Interviewer: The target is a PD-(D/E)XK endonuclease-like domain-containing protein from a Methanomicrobiales archaeon, with this sequence: MQRVKQEFCELPFVITFNGKRVTGKIDRLCERGDGTWMVIDYKSEGVVPEEYALVAETYAVSMGIYVEAARQILPGKTVEGWLYFTETGEFWNAGT

The starting design is a 64-residue minibinder: QNYELIILNYPNFTLHVILDLDKKSVAAVAAILRKGASDEEYKEAFEVMEKVADEYDELLKKLQ

Predicted structure:
Amino acid sequence: MQRVKQEFCELPFVITFNGKRVTGKIDRLCERGDGTWMVIDYKSEGVVPEEYALVAETYAVSMGIYVEAARQILPGKTVEGWLYFTETGEFWNAGT
Amino acid sequence: QNYELIILNYPNFTLHVILDLDKKSVAAVAAILRKGASDEEYKEAFEVMEKVADEYDELLKKLQ
């Protein structure tokens, strides 16, 4: 991961999504040195690398909500969704 | 796109409210003023955010 310029942890939000009020907390929201923001969701389960794509698919809906929230909070910024698998120390791009 | 940023200061947190003036929608985020905030402080932040979002939603409707 590139150097982080700023970060927020357990960040409470309220947005409107598909005409409905959605609330939540973002595990981590980080600004990279190139100006891209990353929504990072931690996975502490015993996940092996061959399962990463399946895990990303399993959590795609919730990641989509967090990325949308970050985009509404940071208008005009580039936002990416990432999973971090804590047991292996590996990042997985969950889509943008 | 046409946005307004409003910053509201409360005793335990600062609220950033983002108004999308084109879509007439509200987003809000709470910066907790101290690290390790309690569950009660988070509950207060969510309650305030929802109330403020409701108030700005009503104001945005009047701009149509």

Where do they meet?

Designer: The binder's third strand pairs with the target strand carrying P12 and V14, beside the target's L11, Q72 and I73. The binder's helix covers P12 to V14 and T23 to K25 on the target and forms salt bridges with its R21. Every structure and outcome here is a prediction, with no measurement behind it.

Interviewer: The binder's A30 bonds to the backbone of the target's P12, and F46 rests on the target's P12, T23, G24 and K25. Does A30→I/F46→Y improve affinity?

Designer: Yes, predicted affinity is better, and this mutant becomes the current lead. I30 meets the target's L11, F13 and I73, while Y46 hydrogen-bonds to its G24 backbone, plausibly through the added hydroxyl. The binder's V29 now pairs with the target's V14, suggesting a shifted strand register. Either change could be responsible.

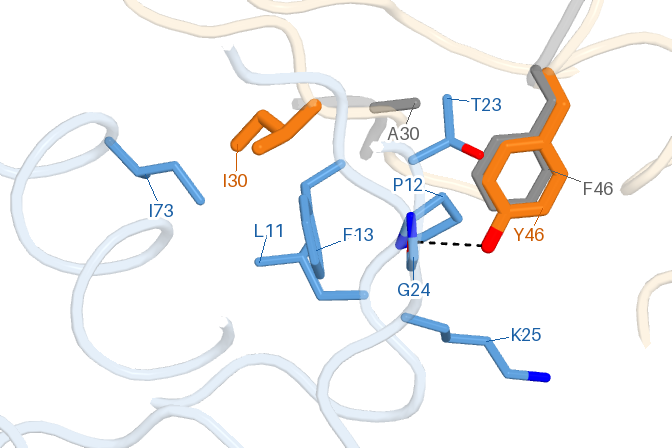
A30→I/F46→Y near the target's L11, P12, G24 and I73, with old side chains gray, new ones orange and target residues blue. Each close-up shows one of several predicted models, with close polar atoms joined by dashes; the description keeps to bonds found in a majority of the models.

Interviewer: Y3 touches the target's P75, and I30 its L11, F13 and I73. Would ordering Y3→E/I30→A give me a better binder?

Designer: Yes, a better one by prediction, and it takes over as the current lead. E3 still touches P75, and A30 keeps L11 and I73. The binder's I18 regains the target's I73, and E50 forms a salt bridge with its R21. Apparently a methyl group suffices at position 30.

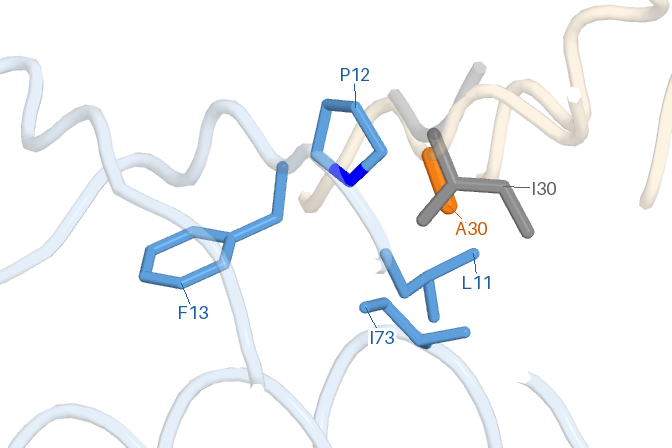
I30→A beside the target's L11, P12, F13 and I73.

Interviewer: A27 pairs with the target's T16 backbone, and A30 sits against its L11 and I73. How would A27→N/A30→K affect engagement?

Designer: It weakens predicted engagement sharply. N27 keeps the backbone bond and reaches the target's Q72, but K30 loses L11, and the binder's I32 leaves the target's F8. A charge probably suits this hydrophobic patch poorly, though asparagine may share the blame.

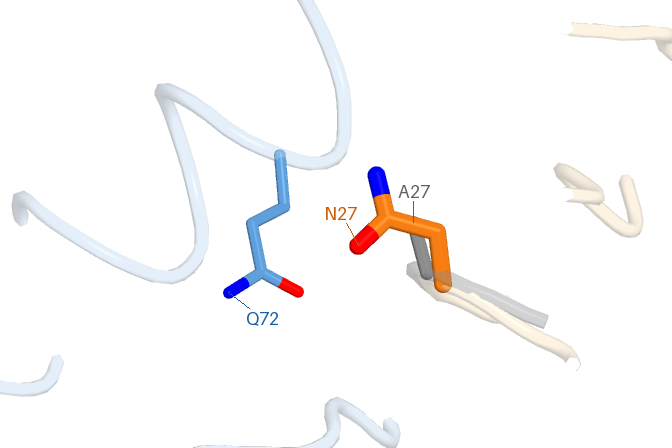
A27→N beside the target's Q72.

Interviewer: From those same two alanines, is A27→L/A30→D a stronger binder?

Designer: No, it's predicted to be far weaker. L27 touches the target's Q72 but loses the T16 bond, and D30 lies against its L11 and I73. Burying a carboxylate there is likely costly, and the strand pairing suffers too.

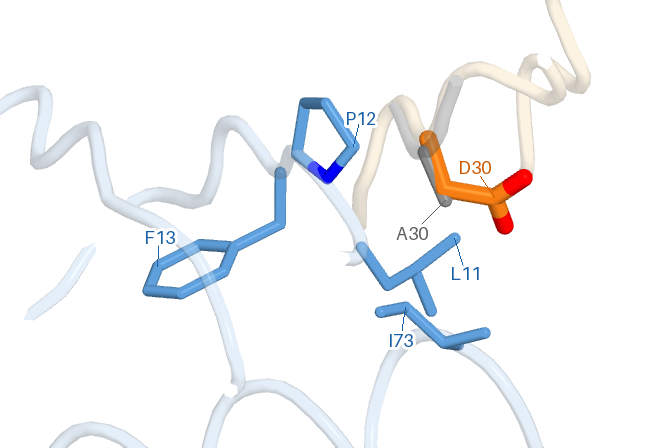
A30→D among the target's L11, P12, F13 and I73.

Interviewer: E3 touches the target's P75, while E58 has no lasting contact. Does E3→Y/E58→K make a better binder?

Designer: No, the prediction is about the same, so the current lead stays. Y3 also touches P75, and K58 stays clear of the target. Neither position seems selective, which suggests that restoring A30 mattered more than introducing E3.

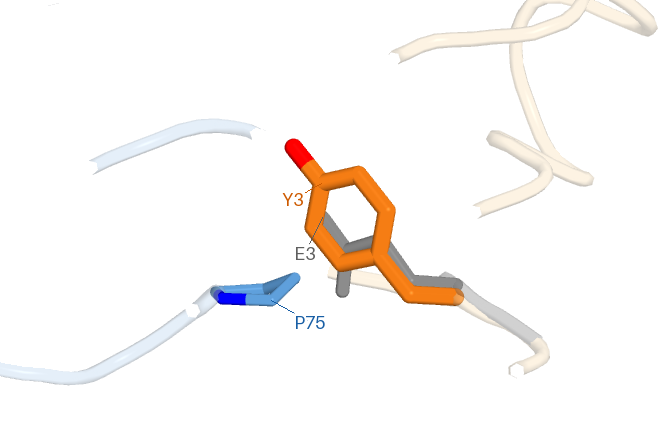
E3→Y next to the target's P75.

Interviewer: A31 bonds to the backbone of the target's P12, and M49 lies over its P12, F13 and V14. Does A31→I/M49→W improve affinity?

Designer: No, predicted affinity is far poorer. The mutant finds no reliable binding pose, so there are no new contacts to interpret. Both residues grow beside the same proline, and I suspect crowding.

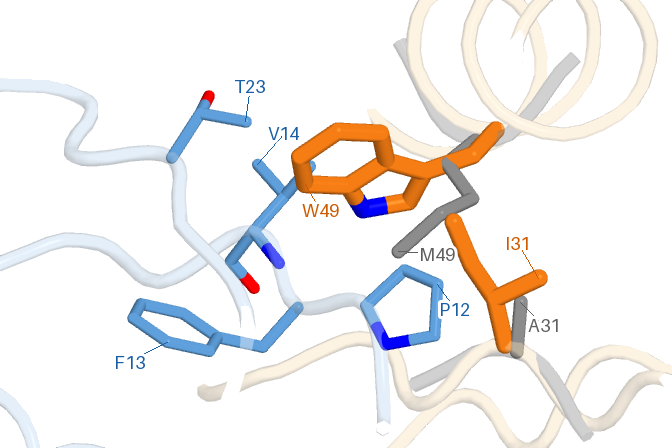
A31→I/M49→W laid onto the earlier design's pose, with the target's P12, F13, V14 and T23.

Interviewer: Y46 touches the target's P12 and bonds to its G24, while E50 pairs with its R21. Would ordering Y46→V/E50→W get me a better binder?

Designer: No, a computationally equivalent one, and the current lead stays. V46 only grazes P12, but W50 spreads across the target's V14, R21 and T23. The broad indole may repay what the tyrosine and salt bridge provided.

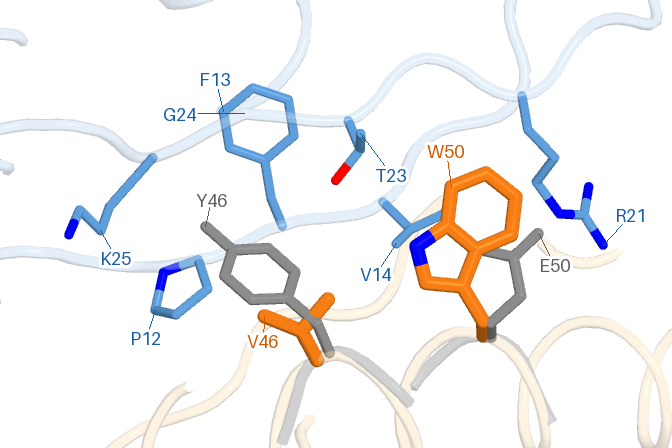
Y46→V/E50→W near the target's P12, V14, R21 and T23.

Interviewer: Y42 bonds to the target's E10 backbone and leans on its P12 and K25, while M49 covers its P12 to V14. What does Y42→L/M49→I do to engagement?

Designer: It leaves predicted engagement essentially unchanged. L42 just brushes E10 and P12, while I49 keeps all of methionine's partners. Position 49 seems to accept another medium-sized hydrophobic residue, and the bond to E10 looks dispensable here.

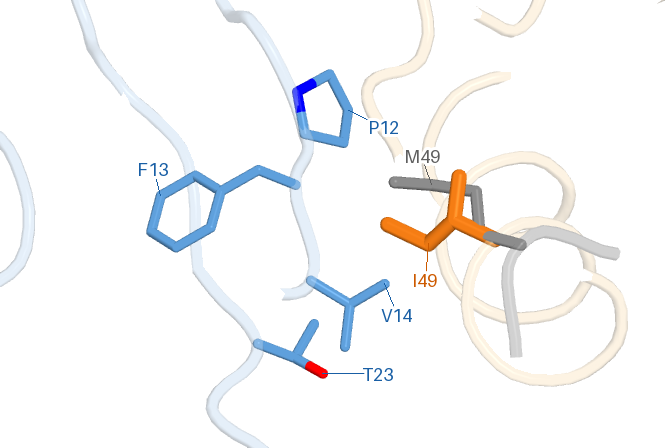
M49→I over the target's P12, F13, V14 and T23.

Interviewer: Y46 contacts the target's P12 and G24, and A53 hardly reaches its R21. Is Y46→K/A53→E stronger?

Designer: No, it's expected to be much weaker, with no dependable pose. Lysine would bring positive charge near the target's K25 and remove a ring from P12. That could explain it, but this pair can't separate the two changes.

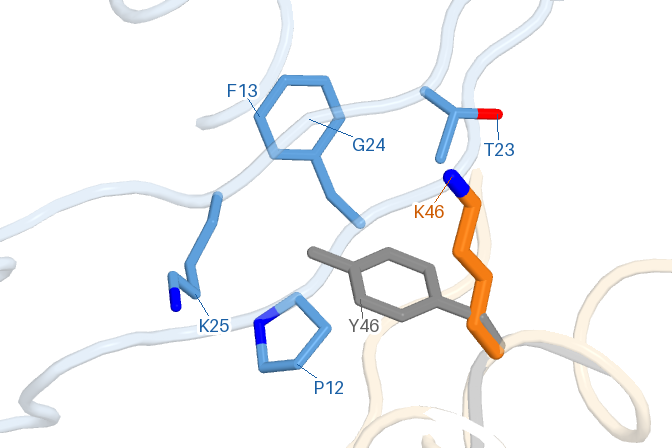
Y46→K laid onto the earlier design's pose, with the target's P12, T23, G24 and K25.

Interviewer: V26 hydrogen-bonds through its backbone to the target's T16, and A53 skims its R21. Does V26→H/A53→E make a better binder?

Designer: No, it's predicted to be no different. H26 bonds to T16 and rests against it, and E53 contacts the target's V14 and R21, without a net gain. Since E53 is tolerated here, K46 becomes the likelier problem in the previous mutant.

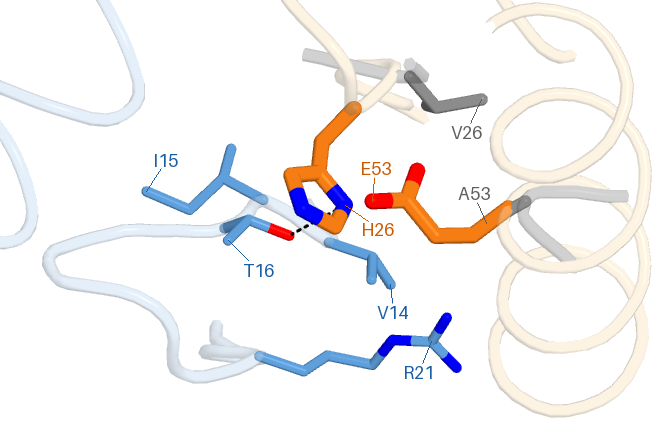
V26→H/A53→E beside the target's V14, I15, T16 and R21.

Interviewer: A31 and M49 both touch the target's P12 in the current lead. Does A31→Y/M49→W improve affinity?

Designer: No, computed affinity is far poorer, and no credible pose emerges. Crowding is again plausible. Both mutants that enlarge position 31 also carry W49, so I can't tell which position objects.

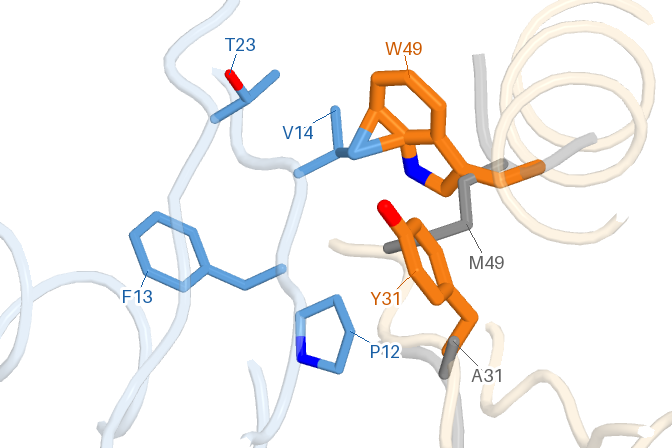
A31→Y/M49→W near the target's P12, F13, V14 and T23.

Interviewer: Y42 contacts the target's E10, P12 and K25, and A53 is just within reach of its R21. Would I get a better binder by ordering Y42→Q/A53→P?

Designer: No, a far worse one by prediction. Q42 scarcely meets K25, P53 touches R21, and the binder's Y46 loses its bond to the target's G24. Leucine gave up similar contacts at 42 without an overall penalty, so I suspect proline distorts the helix, though glutamine's polarity may contribute.

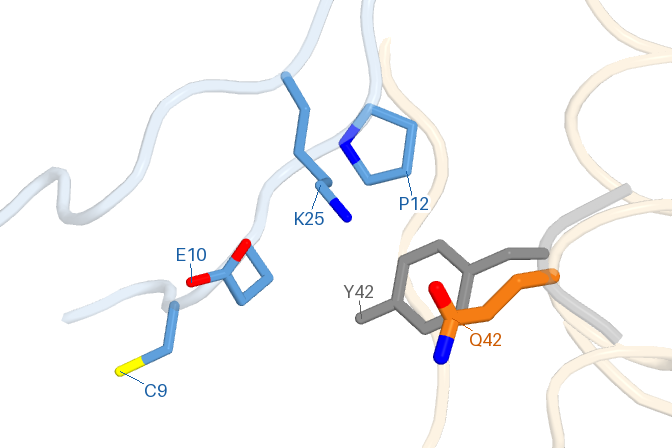
Y42→Q near the target's C9, E10, P12 and K25.

Interviewer: V29 and A31 pair with the backbone of the target's V14 and P12. How would V29→L/A31→G alter engagement?

Designer: It greatly weakens modelled engagement. L29 meets the target's L11 and I73, G31 loses steady contact, and the binder's A28 and A30 take over the backbone bonds. The strand appears to slip back to its starting register. Flexible glycine may loosen the pairing, or leucine may prefer that hydrophobic patch.

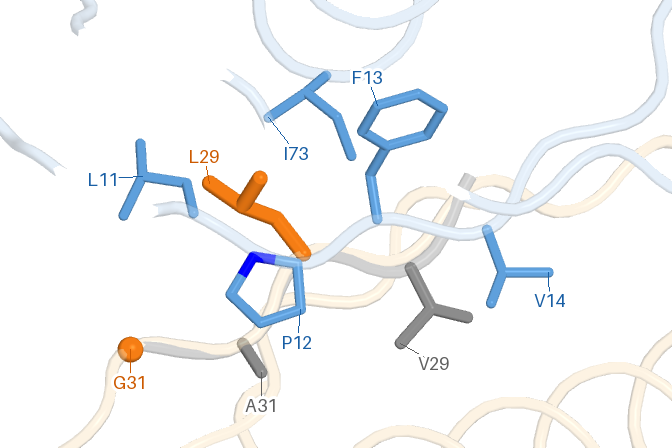
V29→L/A31→G along the target's L11 to V14, with I73.

Interviewer: E3 touches the target's P75, and I32 its F8. Is E3→Y/I32→L a stronger binder?

Designer: No, it's predicted to be weaker. Y3 keeps P75, while L32 trades F8 for the target's P12. Y3 was tolerated earlier, so leucine is the likelier cause. Isoleucine's beta-branched shape may suit both the strand and the contact with F8.

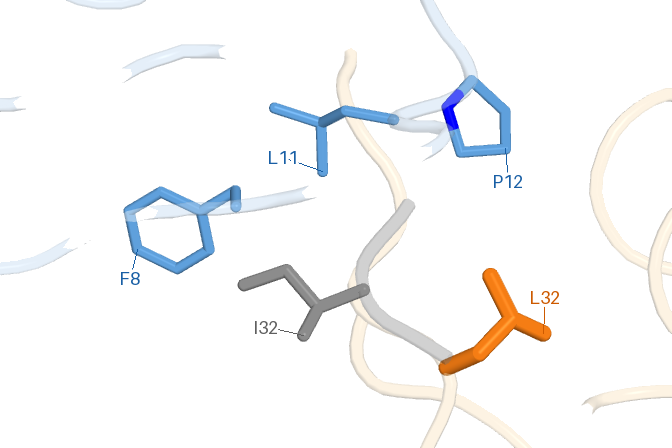
I32→L near the target's F8, L11 and P12.

Interviewer: I18 rests on the target's I73, and E50 forms a salt bridge with its R21. Does I18→L/E50→D make a better binder?

Designer: No, the predictions make it much worse. L18 touches the target's P75 instead, the binder's A28 also loses I73, and the shorter D50 hardly reaches R21. Other mutants lose that salt bridge and hold level, so I lean toward disturbed packing around I73, or aspartate's poor fit in a helix.

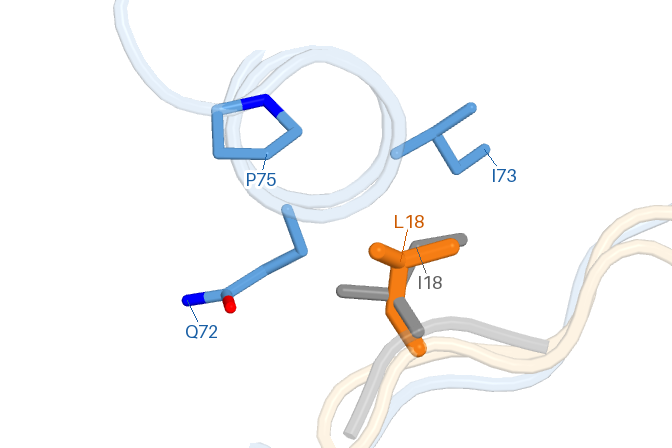
I18→L beside the target's Q72, I73 and P75.

Interviewer: A30 contacts the target's L11 and I73, and Y46 its P12 and G24. Does A30→V/Y46→G improve affinity?

Designer: No, predicted affinity is poorer. V30 keeps both partners, but G46 makes no lasting contact, and the binder's A28 loses I73. Glycine leaves P12 less covered and may loosen the helix, while valine may nudge the strand.

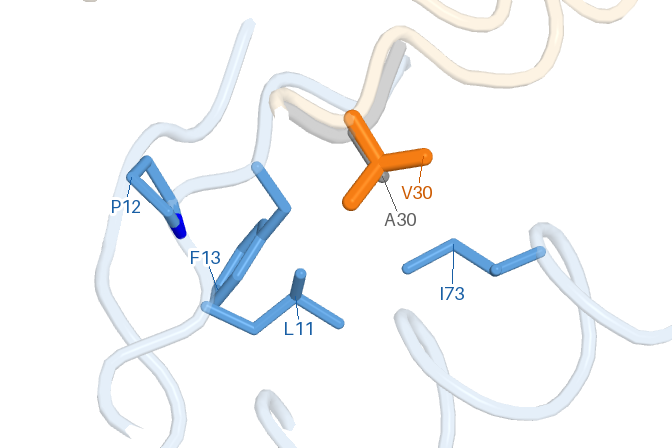
A30→V among the target's L11, P12, F13 and I73.

Interviewer: Which design comes out best overall?

Designer: The second mutant, which differs from the start only by Y3→E/F46→Y. It is predicted to bind far better than the start, with a confidently modelled interface: QNEELIILNYPNFTLHVILDLDKKSVAAVAAILRKGASDEEYKEAYEVMEKVADEYDELLKKLQ

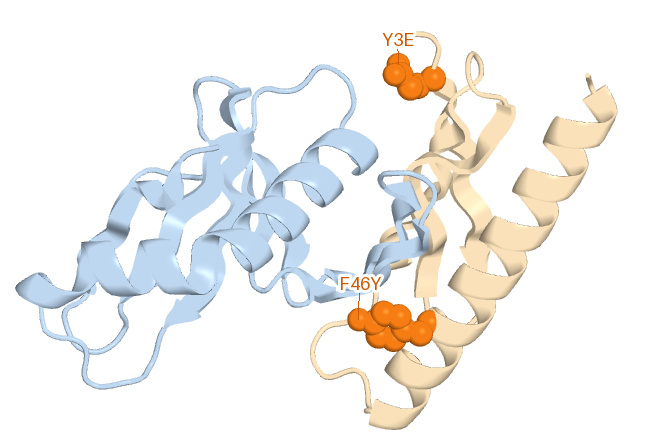
The final complex, with the target pale blue, the binder pale orange and side chains that differ from the start as orange spheres.

Interviewer: So what does this target want from a binder?

Designer: The predictions favor a strand whose positions 27, 29 and 31 pair with the backbone of the target's T16, V14 and P12. They favor alanine at 31, small nonpolar residues at 28 and 30 against the target's I73, and isoleucines at 18 and 32 for its I73 and F8.

On the binder's helix, they favor tyrosine at 46, covering the target's P12 and bonding to its G24, and methionine or isoleucine at 49. Tyrosine or leucine serves at 42. Acidic residues at 50, 54 and 57 meet the target's R21, although the salt bridge from 50 looks replaceable.

Since the changes come in pairs, the warnings are inferences. The predictions argue against charge at 30, enlarging 31 and 49 together, lysine at 46, proline within the helix, and glycine at 31 or 46.